# Nanobody design against a Nitrospina carrier domain

A leucine on one of the target's helices sits in the middle of the binding site, surrounded by hydrophobic side chains with acidic ones at the rim. The target is a carrier domain-containing protein from Nitrospina sp., and the binder is a 124-residue nanobody (VHH). All structures and binding effects described here are computed predictions, not experimental measurements.

Target sequence: MSNVEIDREKIVSELIHFFQTEFPNPGIELTRTSDLPSLFLIDSLRVLTTVIHLEQQFGISLVESDINADIFQNIESLTNFVLTKLSTT

Starting binder: QVQLVESGGGLVQPGGSLRLSCAASGFTFSSYLLGWFRQDPGKEREFVAALLVRSGITAYADSVKGRFTISRDNAKNTLYLQMNNPKPEDTAVYYCARPGRRPGNVGEESFAYWGQGTQVTVSS

Predicted starting complex, target first:
């Protein structure tokens, strides 16, 4: 298993833990393809809380154009975004 | 010591404007999410607006979108809330707040530091 694949699984696990802990939704199984906007990111404060978490947990910086439906769609799209940001430091 | 000091509250007529200020000290201003909340007597605090100080990314409660604008002045370590076209429903004590998380630490995401509040009264 490549180092990128190990980093991917760590990021996925961390993000699942974050959403389950910060935005509890009992009875919902959060998977890497679960729809975040409808299940967890139901308001703009939750989106911004997620942005600061990404910045502090992963040491990355987001700009306003990064806040979009494609990137915030699910855990998989967020993970890909984080990996991309980490690779362009 | 983290300190947040609100000012600029007062009486305003519907359709007028008012700007609230929050002087921040005791932390690296650019490293945080800062927010405005408001509270009526006997009710829970309600989110109004938030801003990531570094990037300028903002969030607004639906009830204030298009009327209120959150901003900051990095040179003055000051957060602002510009309240345009206020309504009687906007009457509340307004608080400036910061999360408990420190730069570089993974910690609480909840807002833990609060100012004293400033009263805004929108006349009917």
């Amino acid at each position: 298993m490549s180092n990128v694949e190990i980093d991917r699984e760590k990021i996925v696990s961390e993000l699942i833990h974050f959403f389950q802990t910060e935005f509890p939704n009992p009875g919902i199984e959060l998977t890497r393809t679960s729809d975040l906007p409808s299940l967890f990111l139901i308001d703009s404060l939750r989106v911004l809380t997620t942005v600061i978490h990404l910045e502090q947990q992963f040491g990355i910086s987001l700009v306003e154009s990064d806040i979009n439906a494609d990137i915030f769609q699910n855990i998989e799209s967020l993970t890909n975004f984080v990996l991309t940001k980490l690779s362009t430091t | 010591q983290v300190q947040l000091v609100e000012s600029g509250g007062g009486l305003v007529q519907p359709g007028g404007s008012l700007r609230l200020s929050c002087a921040a000290s005791g932390f690296t201003f650019s490293s945080y999410l800062l927010g405005w909340f408001r509270q009526d007597p006997g009710k829970e605090r309600e989110f109004v607006a938030a801003l990531l100080v570094r990037s300028g990314i903002t969030a607004y409660a639906d009830s204030v979108k298009g009327r209120f604008t959150i901003s900051r002045d990095n040179a003055k370590n000051t957060l602002y809330l510009q309240m345009n076209n206020p309504k009687p429903e906007d009457t509340a004590v307004y608080y400036c707040a910061r999360p408990g998380r420190r730069p570089g630490n993974v910690g609480e995401e909840s807002f833990a530091y609060w100012g004293q509040g400033t009263q805004v009264t929108v006349s009917s």

Numbering is sequential along each chain and follows no antibody scheme. The central leucine is target L48, which the starting binder covers with L33, L52 and A59. Mutations are always in the binder. Each trial is made from and compared with the running best, initially the starting design.

Trial 1. A50G+S55G+R101I+E109V alters CDR2 and CDR3. A50 grazes target L45 and L48, S55 grazes target L62, R101 has no consistent partner, and E109 rests on target E22. The variant is predicted to bind much more weakly. It has no reliable pose, and the cause is unclear, although two new glycines may loosen CDR2.

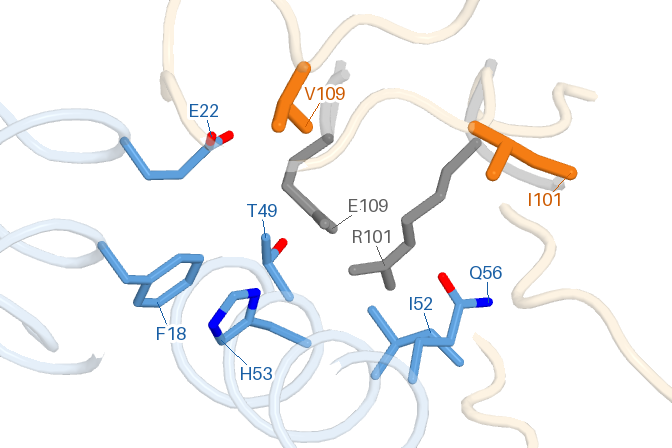
R101I and E109V overlaid on the earlier pose near target E22, I52 and Q56, with old side chains gray, new ones orange and target residues blue. Only one of the repeated predictions is pictured each time, with dashes for its possible hydrogen bonds; a bond that most other predictions lack is treated as absent in the text.

Trial 2. R54M replaces the CDR2 arginine that forms a salt bridge with target E55. The predicted effect is negative. Methionine makes no lasting contact, probably because it offers length without the positive charge that pairs with glutamate.

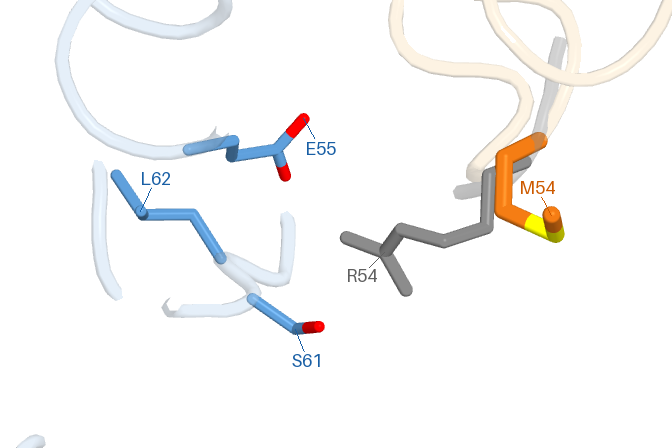
R54M beside target E55, S61 and L62.

Trial 3. L51F+L52I+R54Q+S55Y lies wholly in CDR2. L51 brushes target L48, L52 sits against target L48, V51 and I52, R54 pairs with target E55, and S55 brushes target L62. Predicted binding is far weaker, and no convincing complex forms. Losing the arginine's charge plausibly contributes, and the two aromatic rings may add crowding.

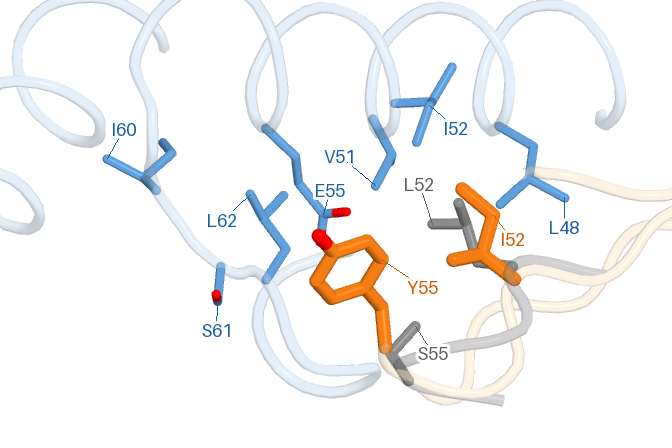
S55Y and L52I overlaid on the earlier pose near target L48, V51, I52 and L62.

Trial 4. R54V puts a short, branched side chain in place of the partner of target E55. The predicted effect is strongly negative. Unlike the methionine variant, this one has no dependable pose, perhaps because valine gives up reach as well as charge.

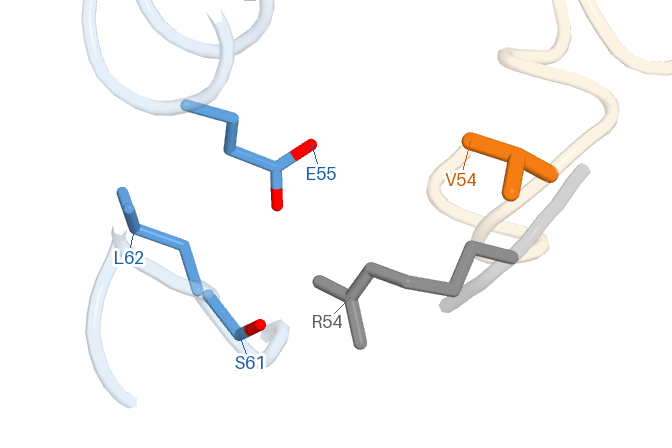
R54V with target E55, S61 and L62.

Trial 5. S31Y+L52Y+T58H+N105Q spans all three CDRs. S31 lightly touches target I52 and Q56, L52 covers target L48, V51 and I52, T58 skims target L48, and N105 has no regular contact. This design is predicted to bind more weakly. Y52 keeps target I52 and hydrogen-bonds to target Q56 but leaves the other two hydrophobic partners. H58 makes only slight contacts, and Y31 and Q105 make no steady ones. Binder I57 loses target E64, while binder E109 comes close to the like charge of target E22. Reduced packing and repulsion may outweigh the new bond.

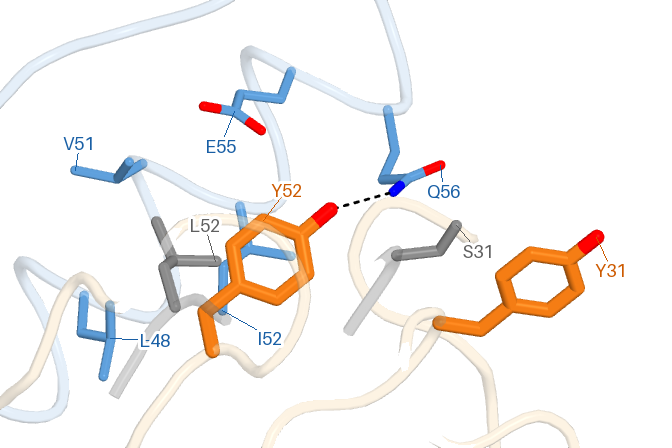
L52Y and S31Y near target L48, V51, I52 and Q56.

Trial 6. A50F+I57T+A59D+F111Y changes A50, at the edge of target L45 and L48; I57, against target V63, E64 and I67; A59, against target S44 and L48; and F111, against target L45. Much weaker binding is predicted, with no settled pose. Three of the mutations add polarity at packed positions, and burying an aspartate against leucine could be especially costly.

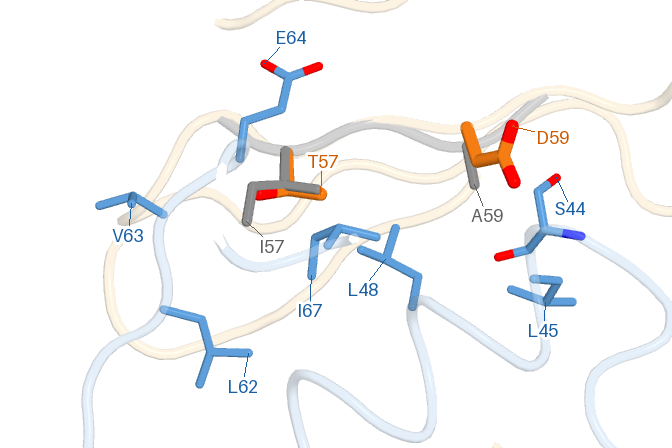
I57T and A59D overlaid on the earlier pose near target S44, L48, V63 and I67.

Trial 7. In L52R+T58F+E109Y+S110I, the outgoing L52 lies on target L48, V51 and I52, and T58 skims target L48. E109 rests on target E22, which S110 just reaches. The predicted effect is large and negative. No trustworthy pose emerges. An arginine among hydrophobic side chains is one possible cause, but it is not tested alone.

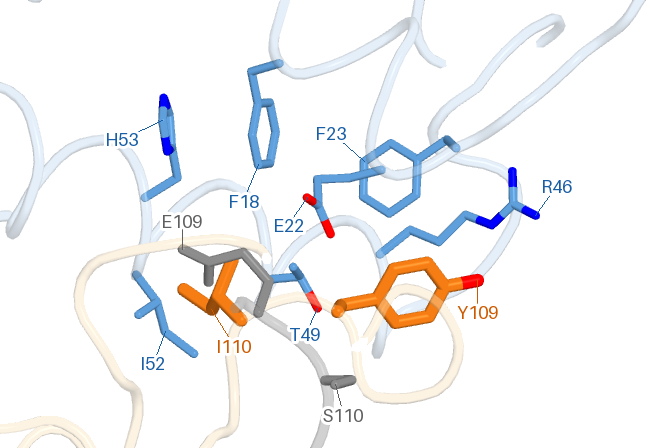
E109Y and S110I near target F18, E22 and T49.

Trial 8. L33E exchanges the CDR1 leucine lying against target L48 for glutamate. The binder is predicted to bind far more weakly and finds no clear pose. A carboxylate here would probably have to shed its water with no polar partner to compensate.

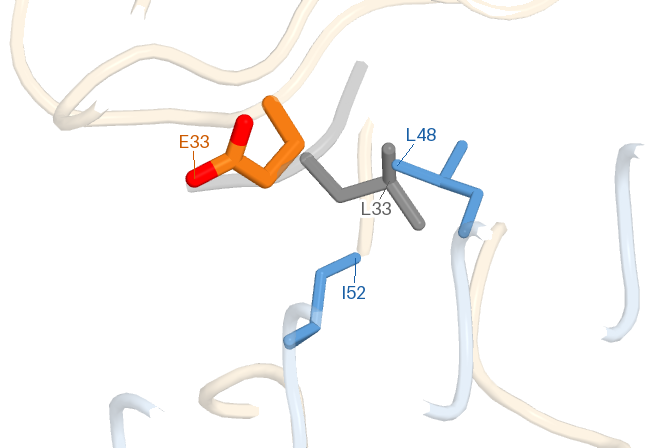
L33E facing target L48 and I52.

Trial 9. P99L+P103A+V106L+S110N is confined to CDR3. P99, P103 and V106 have no steady contacts, and S110 only brushes target E22. The variant is predicted to bind more tightly and becomes the running best. The pose shifts, and L106 nestles against target L45, L48, T49 and I52. L99 grazes target I52, A103 grazes target I52 and Q56, and N110 is free. Binder N105 gains a hydrogen bond to target E22, and the backbone of binder R101 gains one to target Q56, while binder L52 leaves target L48 and V51. Removing two prolines may let the loop fold onto the helix, though this trial cannot divide the credit.

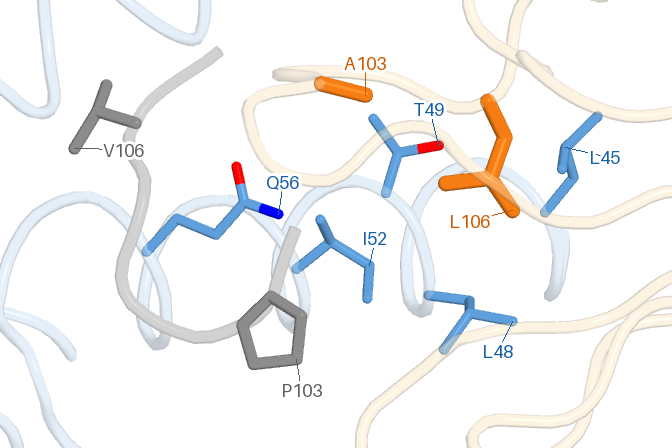
V106L and P103A near target L45, L48, T49, I52 and Q56, with the old binder overlaid on the new pose.

Trial 10. L33S shortens a side chain that now contacts both target L48 and I52. Its predicted effect is strongly negative, leaving no reliable pose. Together with L33E, this suggests that the position needs hydrophobic bulk, and that avoiding charge is not enough.

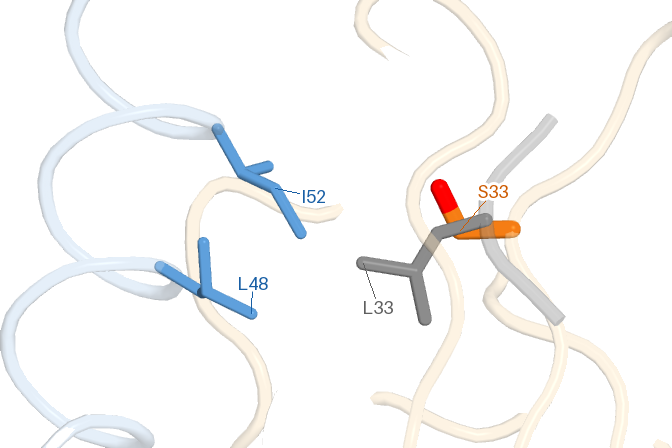
L33S opposite target L48 and I52.

Trial 11. I57L+A59Q+R102H+N105L involves both sides of the site. I57 lies across target L48, L62, V63, E64 and I67, and A59 meets target S44 and L48. R102 skims target Q56, and N105 hydrogen-bonds to target E22. The design is predicted to bind much more weakly, with no well-defined complex. Leucine cannot make the asparagine's hydrogen bond, and glutamine may be too large for the alanine's space.

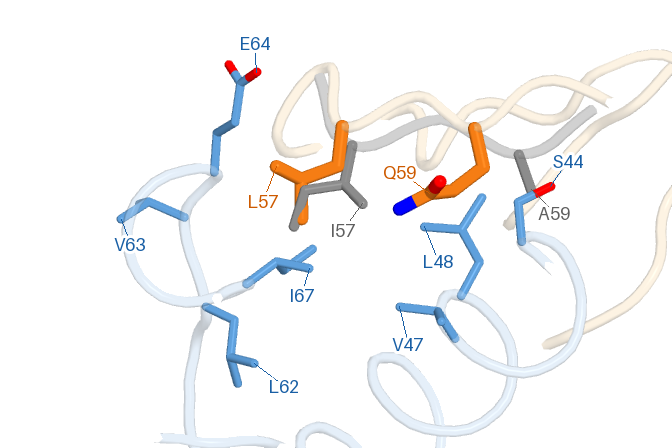
I57L and A59Q near target S44, L48, V63 and I67.

Trial 12. L99Q makes a polar substitution at a CDR3 residue that only grazes target I52. Binding is predicted to be far weaker. Q99 grazes the same residue, and the backbone bond from binder R101 to target Q56 disappears. These small contact changes do not explain so large an effect; the leucine may help support the loop.

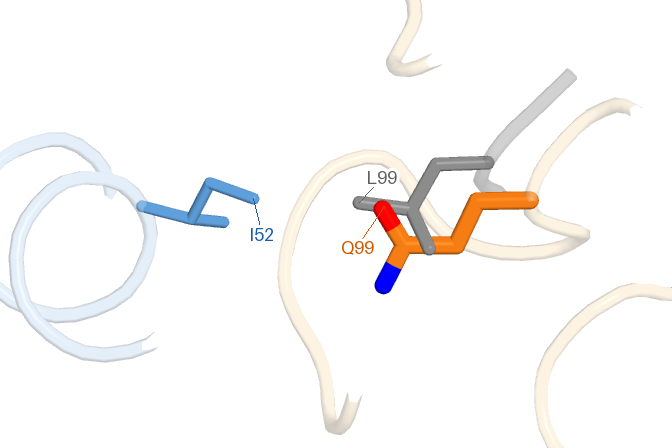
L99Q next to target I52.

Trial 13. S55T+G56D+G100N+L106I replaces S55, which brushes target L62 and V63; G56, which brushes target E64; G100, which has no steady partner; and L106, which sits against target L45, L48, T49 and I52. The predicted effect is negative and large. With no dependable pose, possible causes include an acid placed near target E64, the loss of two flexible glycines, and the altered shape at binder position 106.

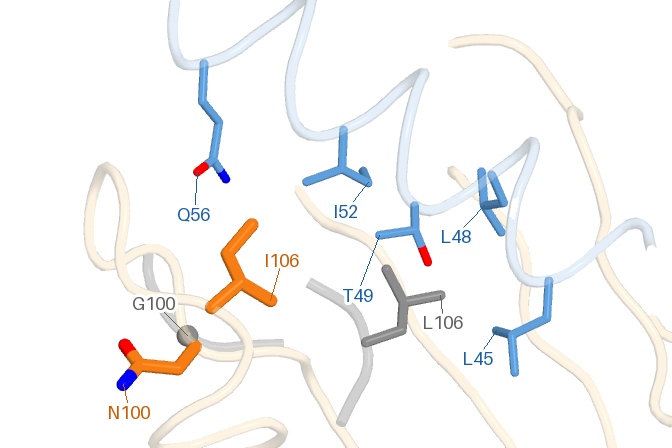
L106I and G100N overlaid on the earlier pose near target L45, L48, T49 and I52.

Trial 14. L106I alone moves the branch point of the side chain that meets target L45, L48, T49 and I52. This variant is predicted to bind much more weakly. I106 holds no steady contact and the pose shifts. Binder L52 returns to target L48 and V51, but hydrogen bonds are lost from binder Y60, R101 and N105 to target S44, Q56 and E22, respectively. Since the original valine also made no steady contact, branching next to the backbone seems a poor fit here.

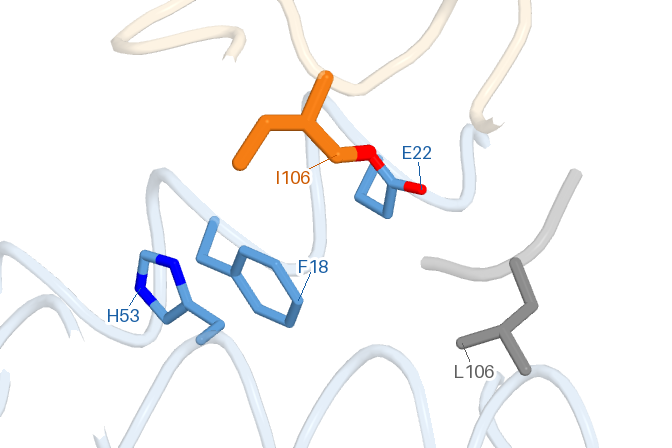
L106I with target F18, E22 and H53, with the old binder overlaid on the new pose.

Trial 15. N105G removes the side chain that rests on target E22 and hydrogen-bonds to it. The predicted effect is strongly negative. Glycine makes no lasting contact, so the amide probably anchors this part of CDR3, and the added flexibility may also be costly.

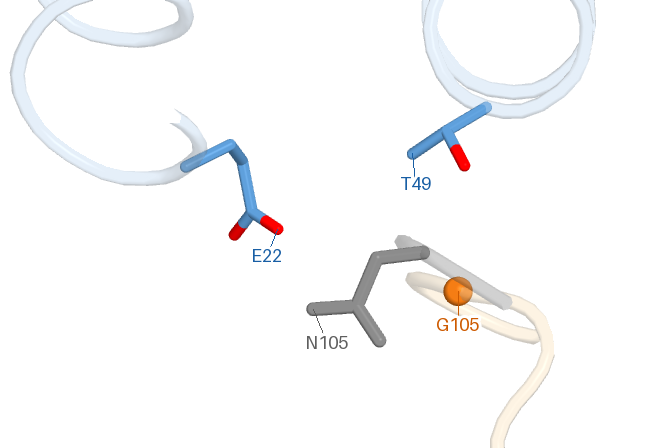
N105G near target E22 and T49.

Trial 16. L52M+R54H+I57E+N105W changes the residues that contact target I52, target E55, the patch around target V63, and target E22, respectively. Far weaker binding is predicted. The binder adopts a different pose, with M52 on target D43, S44 and L45, and W105 on target S44, V47 and I67. H54 has no steady partner, and E57 lies near the like-charged target D43. The new packing apparently cannot replace the original anchors.

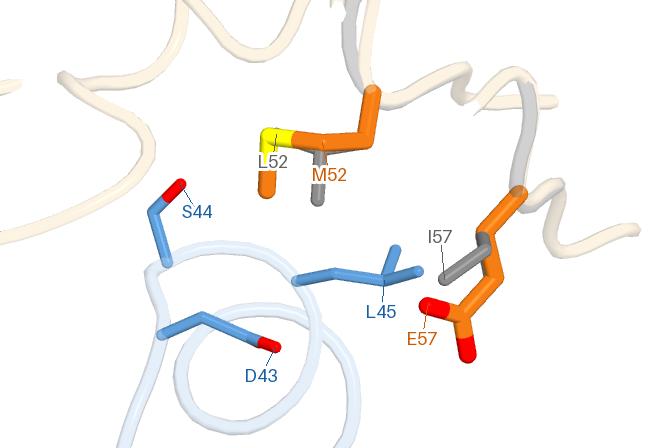
I57E and L52M near target D43, S44 and L45, with the old binder overlaid on the new pose.

Trial 17. L33M+T58Q+L99V+G100N alters L33, against target L48 and I52; T58, just touching target S44 and L48; L99, just touching target I52; and the uncontacted G100. The result is predicted to bind much more weakly. M33 meets target L45 and L48, Q58 skims target L48, and V99 and N100 have no steady contacts. Binder L106 loses target L48, and both CDR3 hydrogen bonds go, suggesting that the loop is displaced.

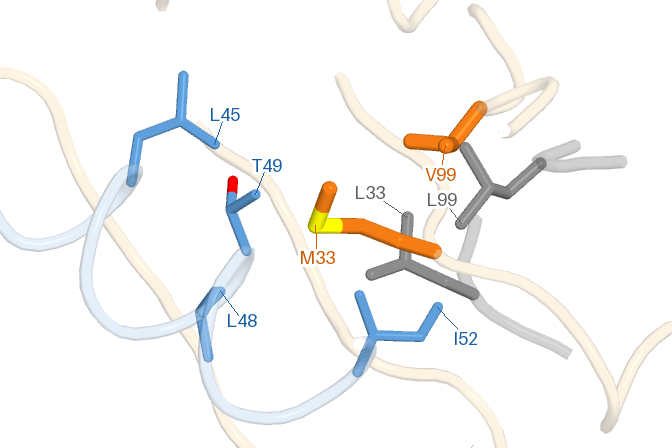
L33M and L99V near target L45, L48, T49 and I52.

Trial 18. In L52F+L99S+R102H+L106Y, the outgoing L52 rests on target I52, L99 grazes it, R102 grazes target Q56, and L106 contacts target L45, L48, T49 and I52. The predicted effect is sharply negative. F52 reaches target I52 and E55, and H102 leans on target Q56, but S99 loses contact and Y106 keeps only target T49. Both CDR3 hydrogen bonds are lost. Tyrosine may be too bulky for the leucine's place, though the serine could also contribute.

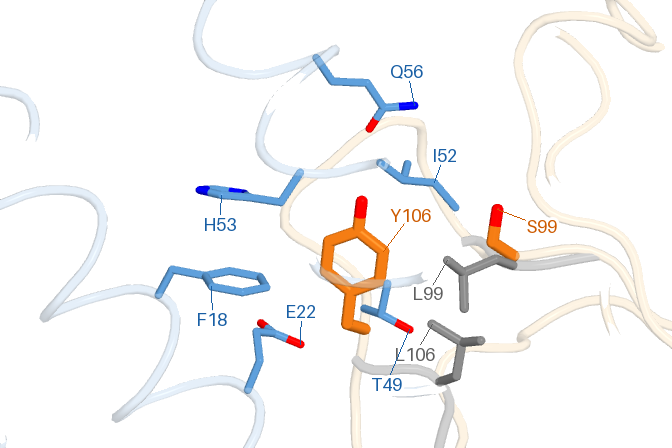
L106Y and L99S near target E22, T49 and I52, with the old binder overlaid on the new pose.

Trial 19. R102G removes a long, charged CDR3 side chain that makes only slight contact with target Q56. The predicted effect is positive, and the variant becomes the running best. G102 still grazes target Q56, and the backbone bond from binder R101 to that residue is lost, so the bond appears dispensable. The contacts do not explain the gain; glycine may relieve strain in the loop.

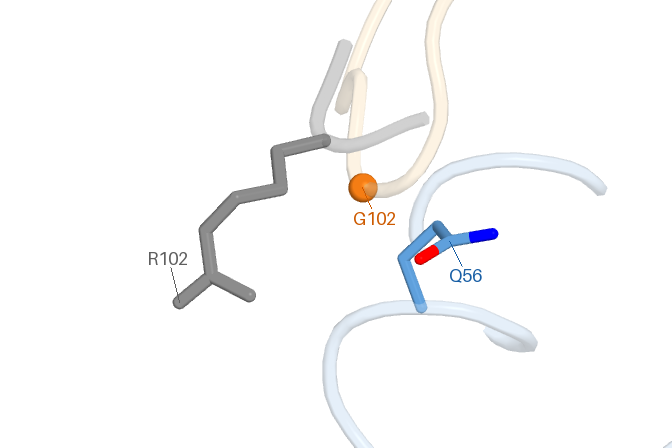
R102G beside target Q56.

The best design overall comes from trial 19 and carries P99L+R102G+P103A+V106L+S110N, all in CDR3. It is predicted to bind far more tightly than the starting design, and its interface is modelled with confidence.

Final binder: QVQLVESGGGLVQPGGSLRLSCAASGFTFSSYLLGWFRQDPGKEREFVAALLVRSGITAYADSVKGRFTISRDNAKNTLYLQMNNPKPEDTAVYYCARLGRGAGNLGEENFAYWGQGTQVTVSS

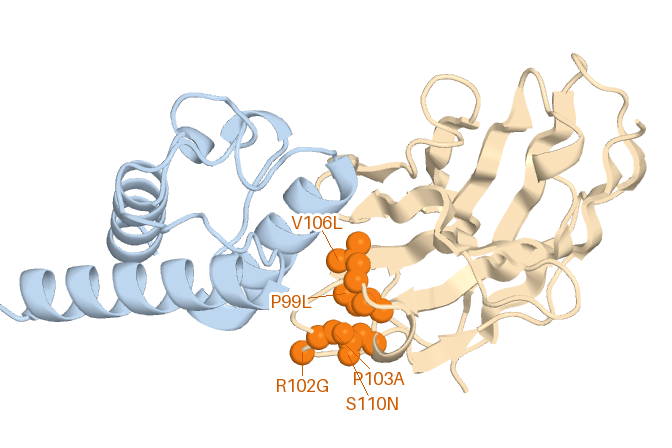
The whole final complex, with the target pale blue, the binder pale orange and side chains that differ from the start as orange spheres.

For this target, the predictions favor close hydrophobic packing over the helix bearing L45, L48 and I52. Leucines at binder positions 33 and 106 have the clearest support from single mutations, and L99 matters despite its slight contact. Binder F47, L52, I57 and A59 complete the packing, with I57 extending to target V63 and I67, although none is tested alone.

At the rim, the predictions favor arginine at binder position 54 for target E55, and asparagine at 105 for target E22. The final model adds hydrogen bonds from binder R54 to the backbone of target L62 and from the binder Y60 backbone to target S44, with one like-charge pairing remaining between binder D62 and target D43. Glycine is preferred to arginine at binder position 102. The predictions disfavor polar residues at binder positions 33 and 99, branching next to the backbone at 106, and removal of either the charge at 54 or the amide at 105.